Target, an Rrf2 family transcriptional regulator from a Planctomycetota bacterium: MKIKQATAYALHATMYMVRHMTQLPATVKTIARAESIPSKYLAKIFRQLAGAGLIRAASPRGKGYIFARDPEDISILEIFEAIEGGPLFDDCFMRHCQCGGTPENCGIYSAWREAMSKVTDHLAATNLVTAAWDHLPHRFDELPSNA

Starting binder, a 79-residue minibinder: PTRAERQLAHYREELRWFERKGPEAQRKIARYERLVREQAASGDPDIADELEDLRSDLANMQQNGRWTLRQVERLEREV

In silico complex, binder last:
Amino acid sequence: MKIKQATAYALHATMYMVRHMTQLPATVKTIARAESIPSKYLAKIFRQLAGAGLIRAASPRGKGYIFARDPEDISILEIFEAIEGGPLFDDCFMRHCQCGGTPENCGIYSAWREAMSKVTDHLAATNLVTAAWDHLPHRFDELPSNA
Amino acid sequence: PTRAERQLAHYREELRWFERKGPEAQRKIARYERLVREQAASGDPDIADELEDLRSDLANMQQNGRWTLRQVERLEREV
């Protein structure tokens, strides 16, 4: 199971918007240049995010996008699902099973669903503002302390 | 510096940018409002449309500035 590249681009683009809130509205061209994303690809991604109600055009003839909701209230799960086209990890990956992929019928499916629900719960609990600052290149708890 | 201290420094700089750009946007709106009044009888609809876009942009800028100020205030309590 593989997350689309478009989802990674969507996360990078929306985190850029959080870091530069005062510079919004921002055009697809501006954000694509800043994040090294192909402009036409980002335009498609932004239409999907707008369709999900996460961002919107700033004015009727506007040249850029703003958040449609406070980014503190937008979870990264919502970004994932907007681009992936629905709930993550909704199907049983064990398609060859005759059990129908229910917890009552399959211990493997039950274990898999429990693990995946922890992943989606964590994504749902992480808002976009927190995400924009928790993905620094070097974690503080991994840096050596000074003498 | 801590993560919170870096965030605070960043949003303070963003707020300074907003404090500079807000008045520039207001002055531009004032110029376009004068142009619309001067052309009322034979007005160029592109000027009126541009004025509406400028007003929308300023409203969004002000909302985002208030958001940024809230981040600064929150972070100041944490550091």
């Amino acid at each position: 199971m593989k997350i689309k590249q478009a989802t990674a681009y969507a996360l990078h683009a929306t985190m850029y918007m959080v870091r530069h809130m005062t510079q919004l509205p921002a055009t697809v061209k501006t954000i694509a240049r800043a994040e090294s994303i192909p402009s036409k690809y980002l335009a498609k991604i932004f239409r999907q995010l707008a369709g999900a109600g996460l961002i919107r055009a700033a004015s009727p003839r506007g040249k850029g996008y703003i958040f449609a909701r406070d980014p503190e209230d937008i979870s990264i799960l919502e970004i994932f699902e907007a681009i992936e086209g629905g709930p993550l990890f909704d199907d049983c990956f064990m398609r060859h099973c005759q059990c129908g992929g229910t917890p009552e019928n399959c211990g493997i499916y039950s274990a898999w669903r429990e693990a995946m629900s922890k992943v989606t719960d964590h994504l749902a609990a992480t808002n976009l503002v927190t995400a924009a600052w928790d993905h620094l290149p070097h974690r503080f708890d991994e840096l050596p302390s000074n003498a | 510096p801590t993560r919170a201290e870096r965030q605070l420094a960043h949003y303070r700089e963003e707020l300074r940018w907003f404090e500079r750009k807000g008045p520039e946007a207001q002055r531009k709106i004032a110029r376009y409002e004068r142009l619309v009044r001067e052309q009322a009888a034979s007005g160029d609809p592109d000027i009126a449309d541009e004025l509406e876009d400028l007003r929308s942009d300023l409203a969004n800028m002000q909302q985002n500035g208030r958001w940024t100020l809230r981040q600064v205030e929150r972070l100041e309590r944490e550091v």

The site includes target residues 18–25, the stretch from A58 to G62, I66, D70 to E72, V129 and W133. The binder's first helix lies along target R19, T22, Q23 and W133, while its second runs from target R61 past I66 and M21 to D70.

All structures and outcomes here are computed, so every statement about binding is a prediction and none is a measurement. Each step mutates the running best, initially the starting binder. Residues belong to the binder unless marked as the target's.

## Step 1: Y11F, N60L, W67I

Are Y11F, N60L and W67I predicted to make this binder stickier to the target?

Result: No, less sticky, and the binder cannot be placed reliably. Y11 hydrogen-bonds to target W133 and the V18 backbone, N60 to the target A58 backbone, and W67 to target D70. None of the new side chains can make such bonds, and isoleucine offers less surface to target M21, P71 and V129. Any of these could matter.

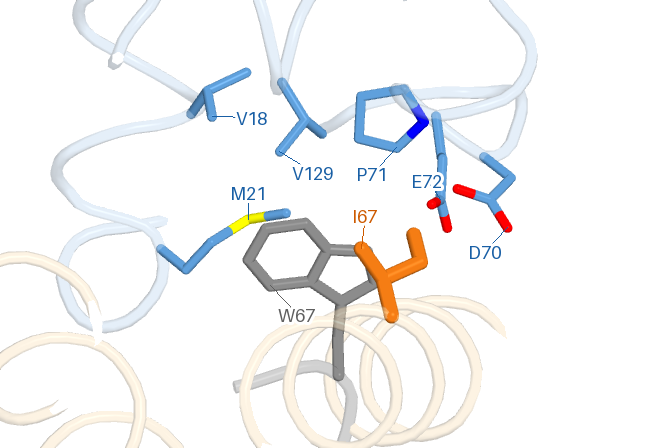
W67I near target M21, D70, P71 and V129, with the old side chain gray, the new one orange and target residues blue. The close-ups each come from a single predicted structure, whose polar contacts are dashed; the text follows the consensus of the predictions, so the two can differ.

## Step 2: E14Y, D49Y, M61L

Would E14Y, D49Y and M61L help or hurt the predicted interaction?

Result: Hurt, leaving no trustworthy model of the complex. E14 hydrogen-bonds to target T22 and Q23, and D49 forms a salt bridge with target R61. Bulky, neutral tyrosines probably suit these polar spots poorly. M61 only grazes target L24.

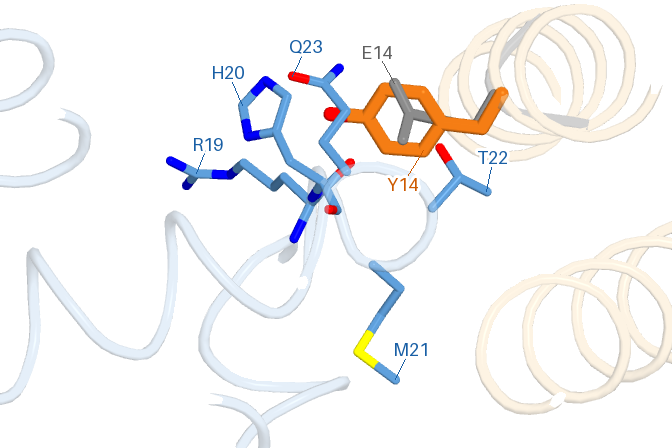
E14Y laid onto the earlier design's pose, near target T22 and Q23.

## Step 3: R6E

Does R6E leave the target bound more firmly, in the model, than the running best does?

Result: Yes, more firmly, and R6E is carried forward. R6 rests against target F140, whereas E6 has no lasting contact. Elsewhere, R3 and E14 gain hydrogen bonds to the backbone of target W133 and M21, respectively, so the benefit may be indirect.

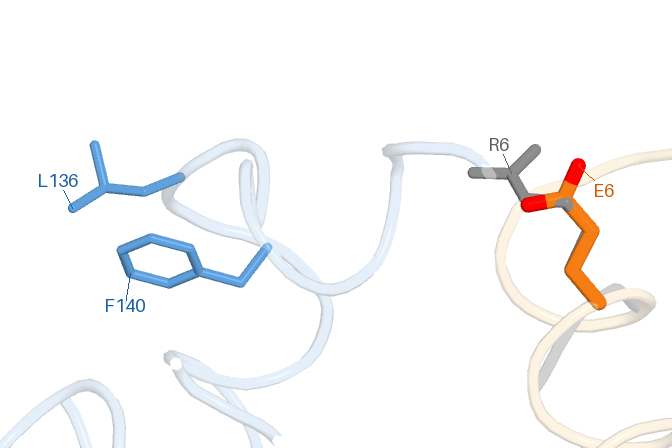
R6E near target L136 and F140.

## Step 4: Q7A, Q71D, R74K

What is your estimate: do Q7A, Q71D and R74K improve, impair or maintain predicted binding?

Result: They likely impair it greatly, and the binder's position becomes uncertain. Alanine removes most of the side chain that Q7 lays against target W133. Q71 hydrogen-bonds to target E72, which an aspartate might repel. R74 only brushes that same glutamate, and lysine keeps its charge.

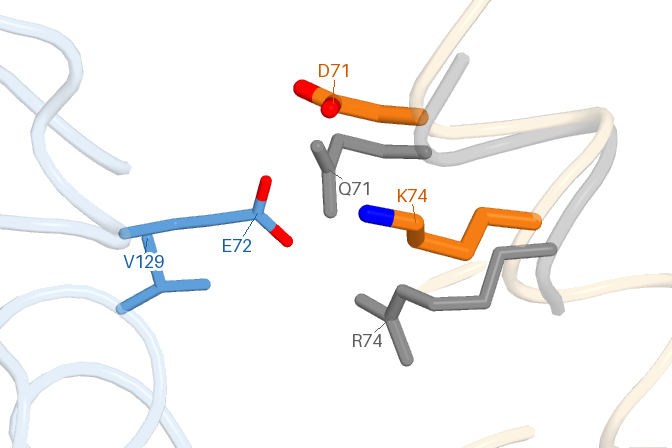
Q71D and R74K laid onto the earlier design's pose, near target E72 and V129.

## Step 5: E14H, D57S, R70L

Are E14H, D57S and R70L expected to make the binder stickier?

Result: No, much less sticky, with no dependable pose. E14 sits in a web of hydrogen bonds with target M21, T22 and Q23 that a histidine ring may be unable to reproduce. Leucine cannot keep R70's salt bridge to target D70. D57 has only marginal contact with target P25.

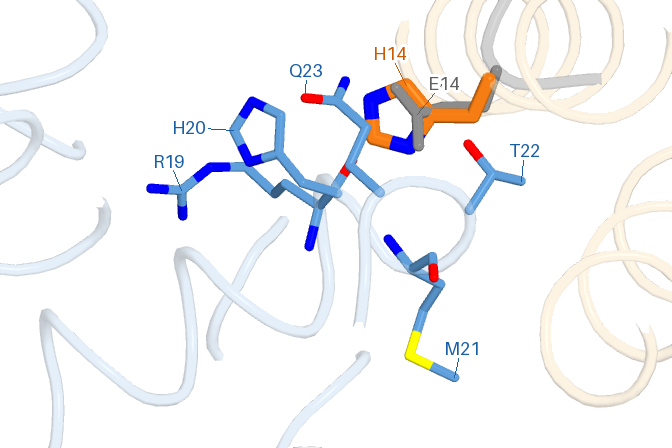
E14H laid onto the earlier design's pose, near target M21, T22 and Q23.

## Step 6: R3F, Q7M, W67N

Would R3F, Q7M and W67N help or hurt the modelled interaction?

Result: Hurt, badly, and no convincing arrangement emerges. R3F removes the charge that pairs with target D134, and Q7M alters a contact with target W133. W67N puts a small polar group where a broad ring covers target M21, P71 and V129, plausibly a poor match for that nonpolar patch.

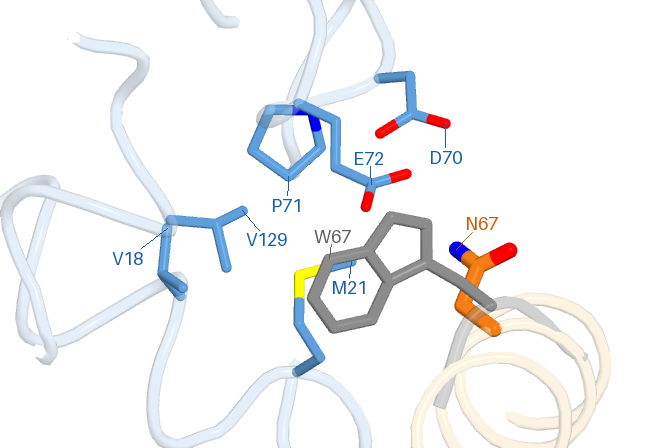
W67N laid onto the earlier design's pose, near target M21, P71 and V129.

## Step 7: E6R, W17Y, N60A

With E6R, W17Y and N60A, is the target predicted to be held more firmly?

Result: Yes, far more firmly, and all three are carried forward. The restored R6 skims target W133, and Y17 lies against target T22 and Q23 as W17 did. A60 gives up asparagine's hydrogen bonds to target R56 and A58 but nestles against target P25 and I66.

Along the same helix, E52 gains a salt bridge to target R61, while D53 contacts target S59 and hydrogen-bonds to the R61 backbone. A small residue at 60 may let this helix settle better, though no variant isolates its effect.

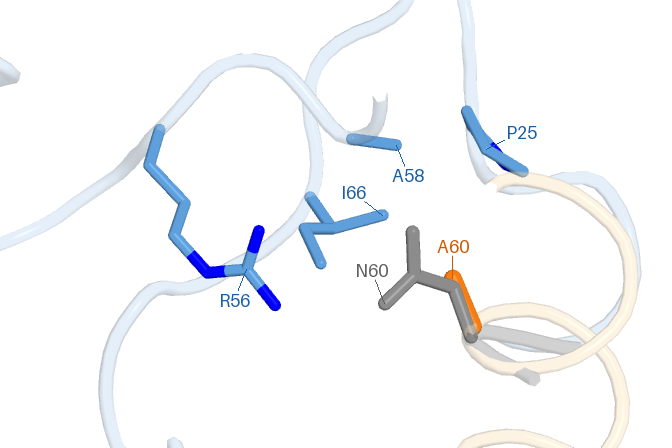
N60A among target P25, R56, A58 and I66.

## Step 8: D49N

Would you estimate that D49N improves, impairs or maintains predicted binding?

Result: It likely impairs it severely. D49 touches target R61 and hydrogen-bonds to it through its own backbone, while N49 loses steady contact. The E52 salt bridge and D53 hydrogen bond to target R61 vanish too. Asparagine is nearly the same size, so the negative charge probably helps hold this arginine in place.

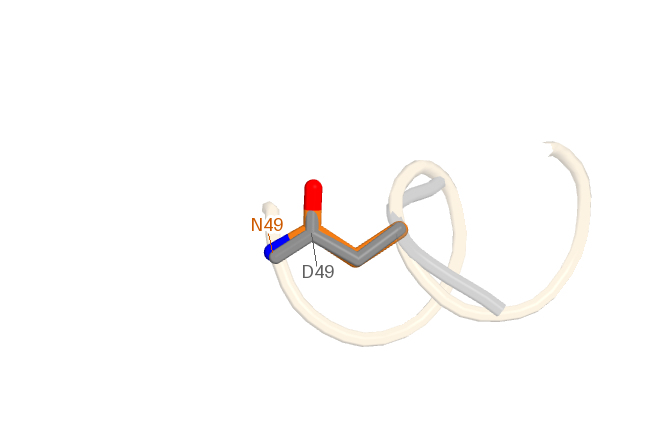
D49N, with the old binder laid onto the new pose and no target residue close enough to draw.

## Step 9: H10Q, N64S, Q71R

Do H10Q, N64S and Q71R make the modelled binder stickier?

Result: No, far less sticky. Q10 still meets target W133 but lacks H10's hydrogen bond to the target R19 backbone. S64 likewise loses N64's bond to the target M21 backbone. R71 gains a salt bridge with target D70, yet the binder shifts, and Y11 and E14 also lose bonds to the target backbone. These losses seem to outweigh the new charge pair.

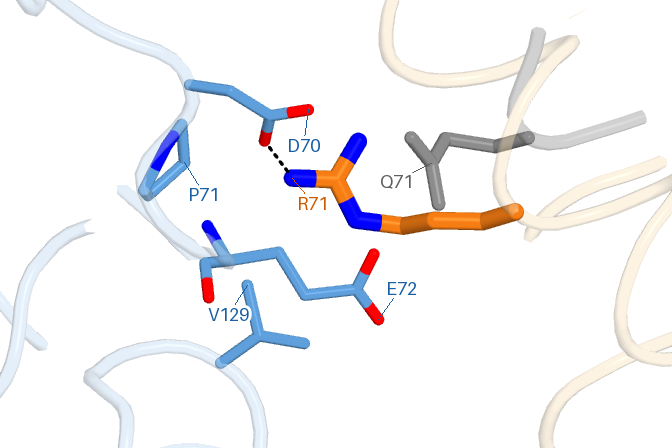
Q71R near target D70, E72 and V129.

## Step 10: R70L

Is R70L expected to help or hurt the interaction?

Result: Hurt. R70's salt bridge to target D70 disappears, and L70 finds no regular partner. With no other contact changing, that charge pair is the likely explanation.

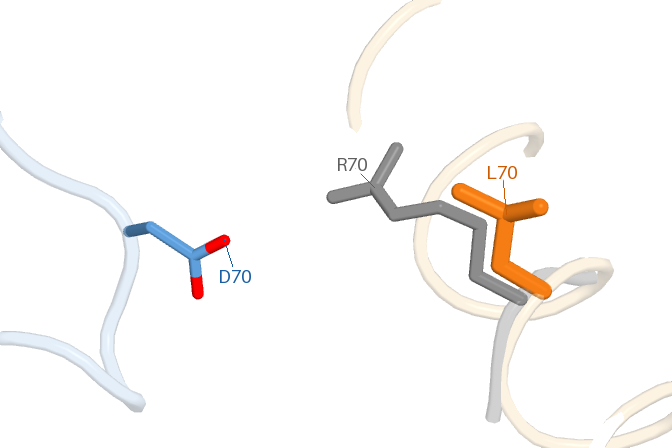
R70L beside target D70.

## Step 11: R3A, W67F

Do R3A and W67F leave the target more firmly bound in the prediction?

Result: No, far less firmly, and the binder has no reliable placement. Alanine cannot keep R3's salt bridge to target D134. Phenylalanine is aromatic, but it is smaller than tryptophan and lacks the ring NH that can bond to target D70. This step cannot separate the two effects.

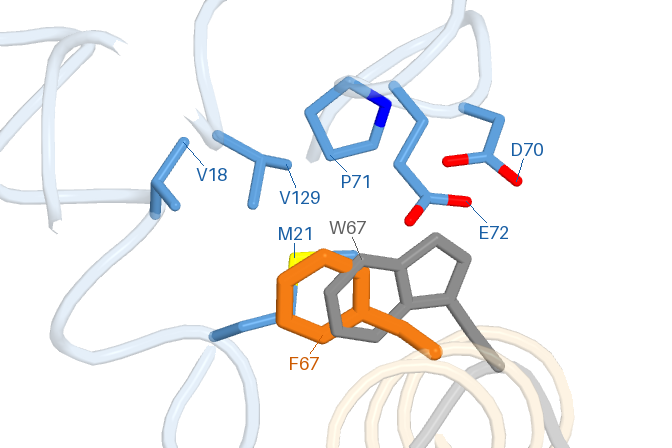
W67F near target M21, D70, P71 and V129.

## Step 12: F18N

By your estimate, does F18N improve, impair or maintain computed binding?

Result: It likely impairs it. Both side chains touch target T22, so the contacts alone do not explain the drop. The ring may cover the threonine better, or asparagine may favor the helix less.

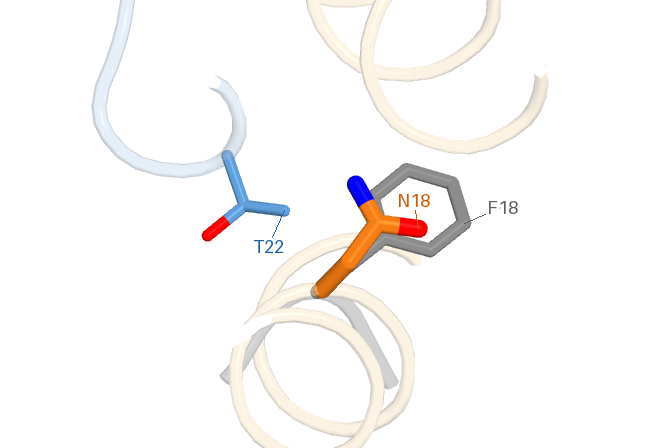
F18N beside target T22.

## Step 13: R3P, L58Y

Are R3P and L58Y predicted to make the binder stickier?

Result: Yes, stickier, and both are carried forward. P3 gives up the salt bridge to target D134, and position 58 has no consistent target contact before or after. D49 gains a salt bridge with target R61, but how either mutation brings that about is unclear. R3's pairing appears dispensable, which makes W67F the likelier cause of the loss in step 11.

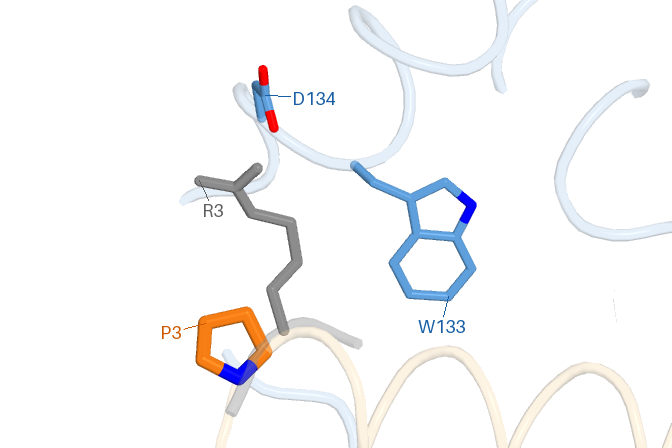
R3P near target W133 and D134.

## Step 14: F18N, A60G

Would F18N and A60G help or hurt the computed interaction?

Result: Hurt, considerably. N18 still touches target T22, but G60 loses alanine's contacts with target P25 and I66. The D49 and E52 salt bridges to target R61 also break, although others form elsewhere. F18N alone cost less in step 12, suggesting that glycine, with no methyl group and a more flexible backbone, adds to the damage.

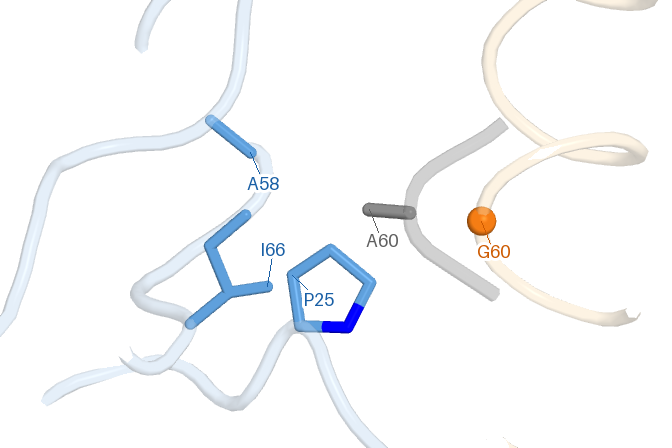
A60G near target P25, A58 and I66.

## Step 15: D53M, N64F

Is the target expected to be bound more firmly with D53M and N64F?

Result: No, much less firmly. M53 touches target G62 but abandons D53's salt bridge and hydrogen bond to target R61. F64 reaches target M21, L24 and I66, yet loses the bond to the M21 backbone, and A60 parts from target I66. Added nonpolar contact apparently fails to replace these polar links.

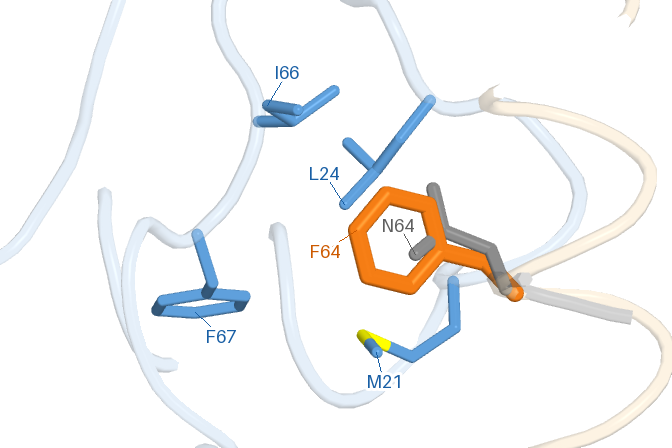
F64, from the N64F mutation, among target M21, L24 and I66.

## Step 16: Q7L, M61F

Do you estimate that Q7L and M61F improve, impair or maintain modelled binding?

Result: They likely impair it sharply. L7 keeps the contact with target W133 and adds target F140, while position 61 trades a faint touch on target L24 for one on T22. However, H10 stops leaning on target W133, and E14 on target T22. The mutations may unsettle the first helix's fit.

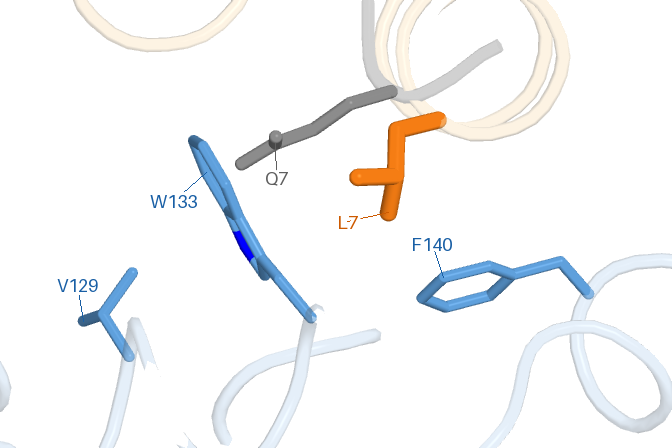
Q7L near target W133 and F140.

## Step 17: Y11S, A60M, N64M

Should Y11S, A60M and N64M make the binder stickier in the model?

Result: No, much less sticky. S11 loses all of tyrosine's contacts with target V18, R19 and W133. M60 additionally reaches target A58, and M64 reaches target L24 but drops the bond to the M21 backbone. The binder shifts, and H10 and E14 lose contacts. The missing ring and the longer side chains could each contribute.

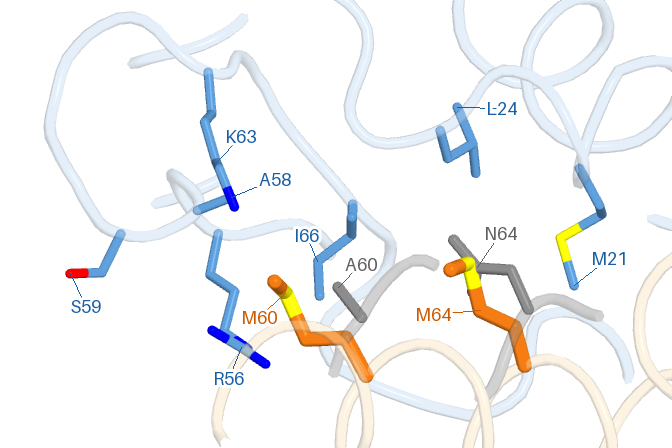
A60M and N64M near target M21, L24, A58 and I66.

## Step 18: R6F, E52T, A60V

Are R6F, E52T and A60V predicted to help or hurt the interaction?

Result: Hurt, by a wide margin. Position 6 has no stable target contact either way. T52 loses the salt bridge to target R61, and D49's goes too. V60 keeps target I66 but loses P25. Weaker charge pairing and valine's branched shape are both plausible causes.

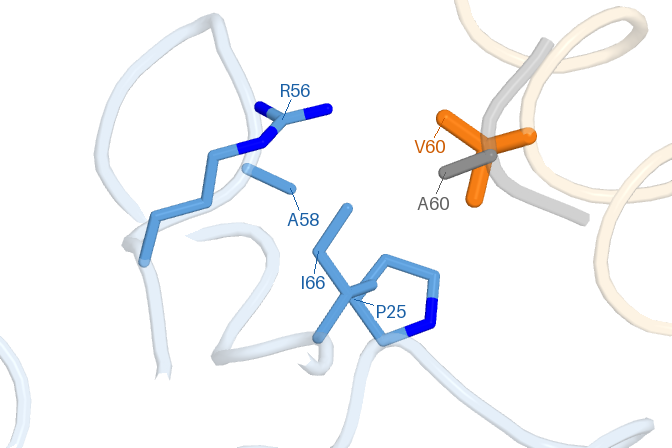
A60V near target P25 and I66.

## Step 19: R6Q, N64Q

Do R6Q and N64Q leave the target more firmly bound in the computed complex?

Result: No, far less firmly. Position 6 again makes no lasting contact. Q64 still touches target M21 but no longer bonds to its backbone, perhaps because the extra carbon misplaces the amide. E52 and D53 also lose their salt bridges to target R61.

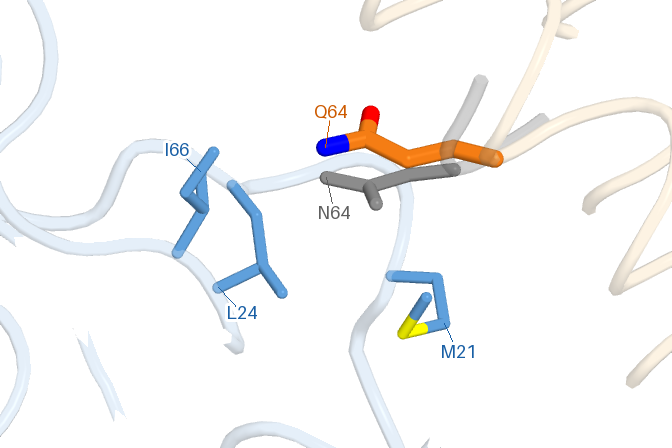
N64Q near target M21, L24 and I66.

## What this target wants

The overall best comes from step 13 and differs from the start by R3P, W17Y, L58Y and N60A. It is predicted to bind far better than the starting binder, and its interface is modelled with confidence.

Its sequence: PTPAERQLAHYREELRYFERKGPEAQRKIARYERLVREQAASGDPDIADELEDLRSDYAAMQQNGRWTLRQVERLEREV

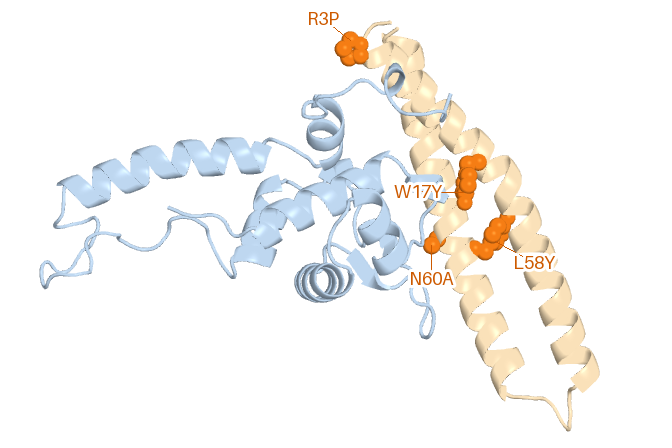
The whole final complex, with the target pale blue, the binder pale orange and side chains that differ from the start as orange spheres.

On the first helix, the predictions favor Q7, H10 and Y11 around target W133, with H10, Y11 and E14 hydrogen-bonding to the target backbone between V18 and T22. Aromatic rings at 17 and 18 cover target T22. The salt bridge from position 3 appears optional.

On the second helix, they favor acidic D49, E52 and D53 around target R61, and a basic R70 facing target D70. Alanine at 60 fits against target P25 and I66, the short amide of N64 bonds to the target M21 backbone, and W67 spans target M21, P71 and V129 while bonding to D70.

Single mutations argue against neutralizing D49 or R70, or replacing F18 with asparagine. The remaining cautions come from combined mutations and are less certain: avoid glycine or bulkier residues at 60, avoid replacing Y11, E14, N64 or W67, and avoid trading well-placed polar bonds for extra nonpolar surface.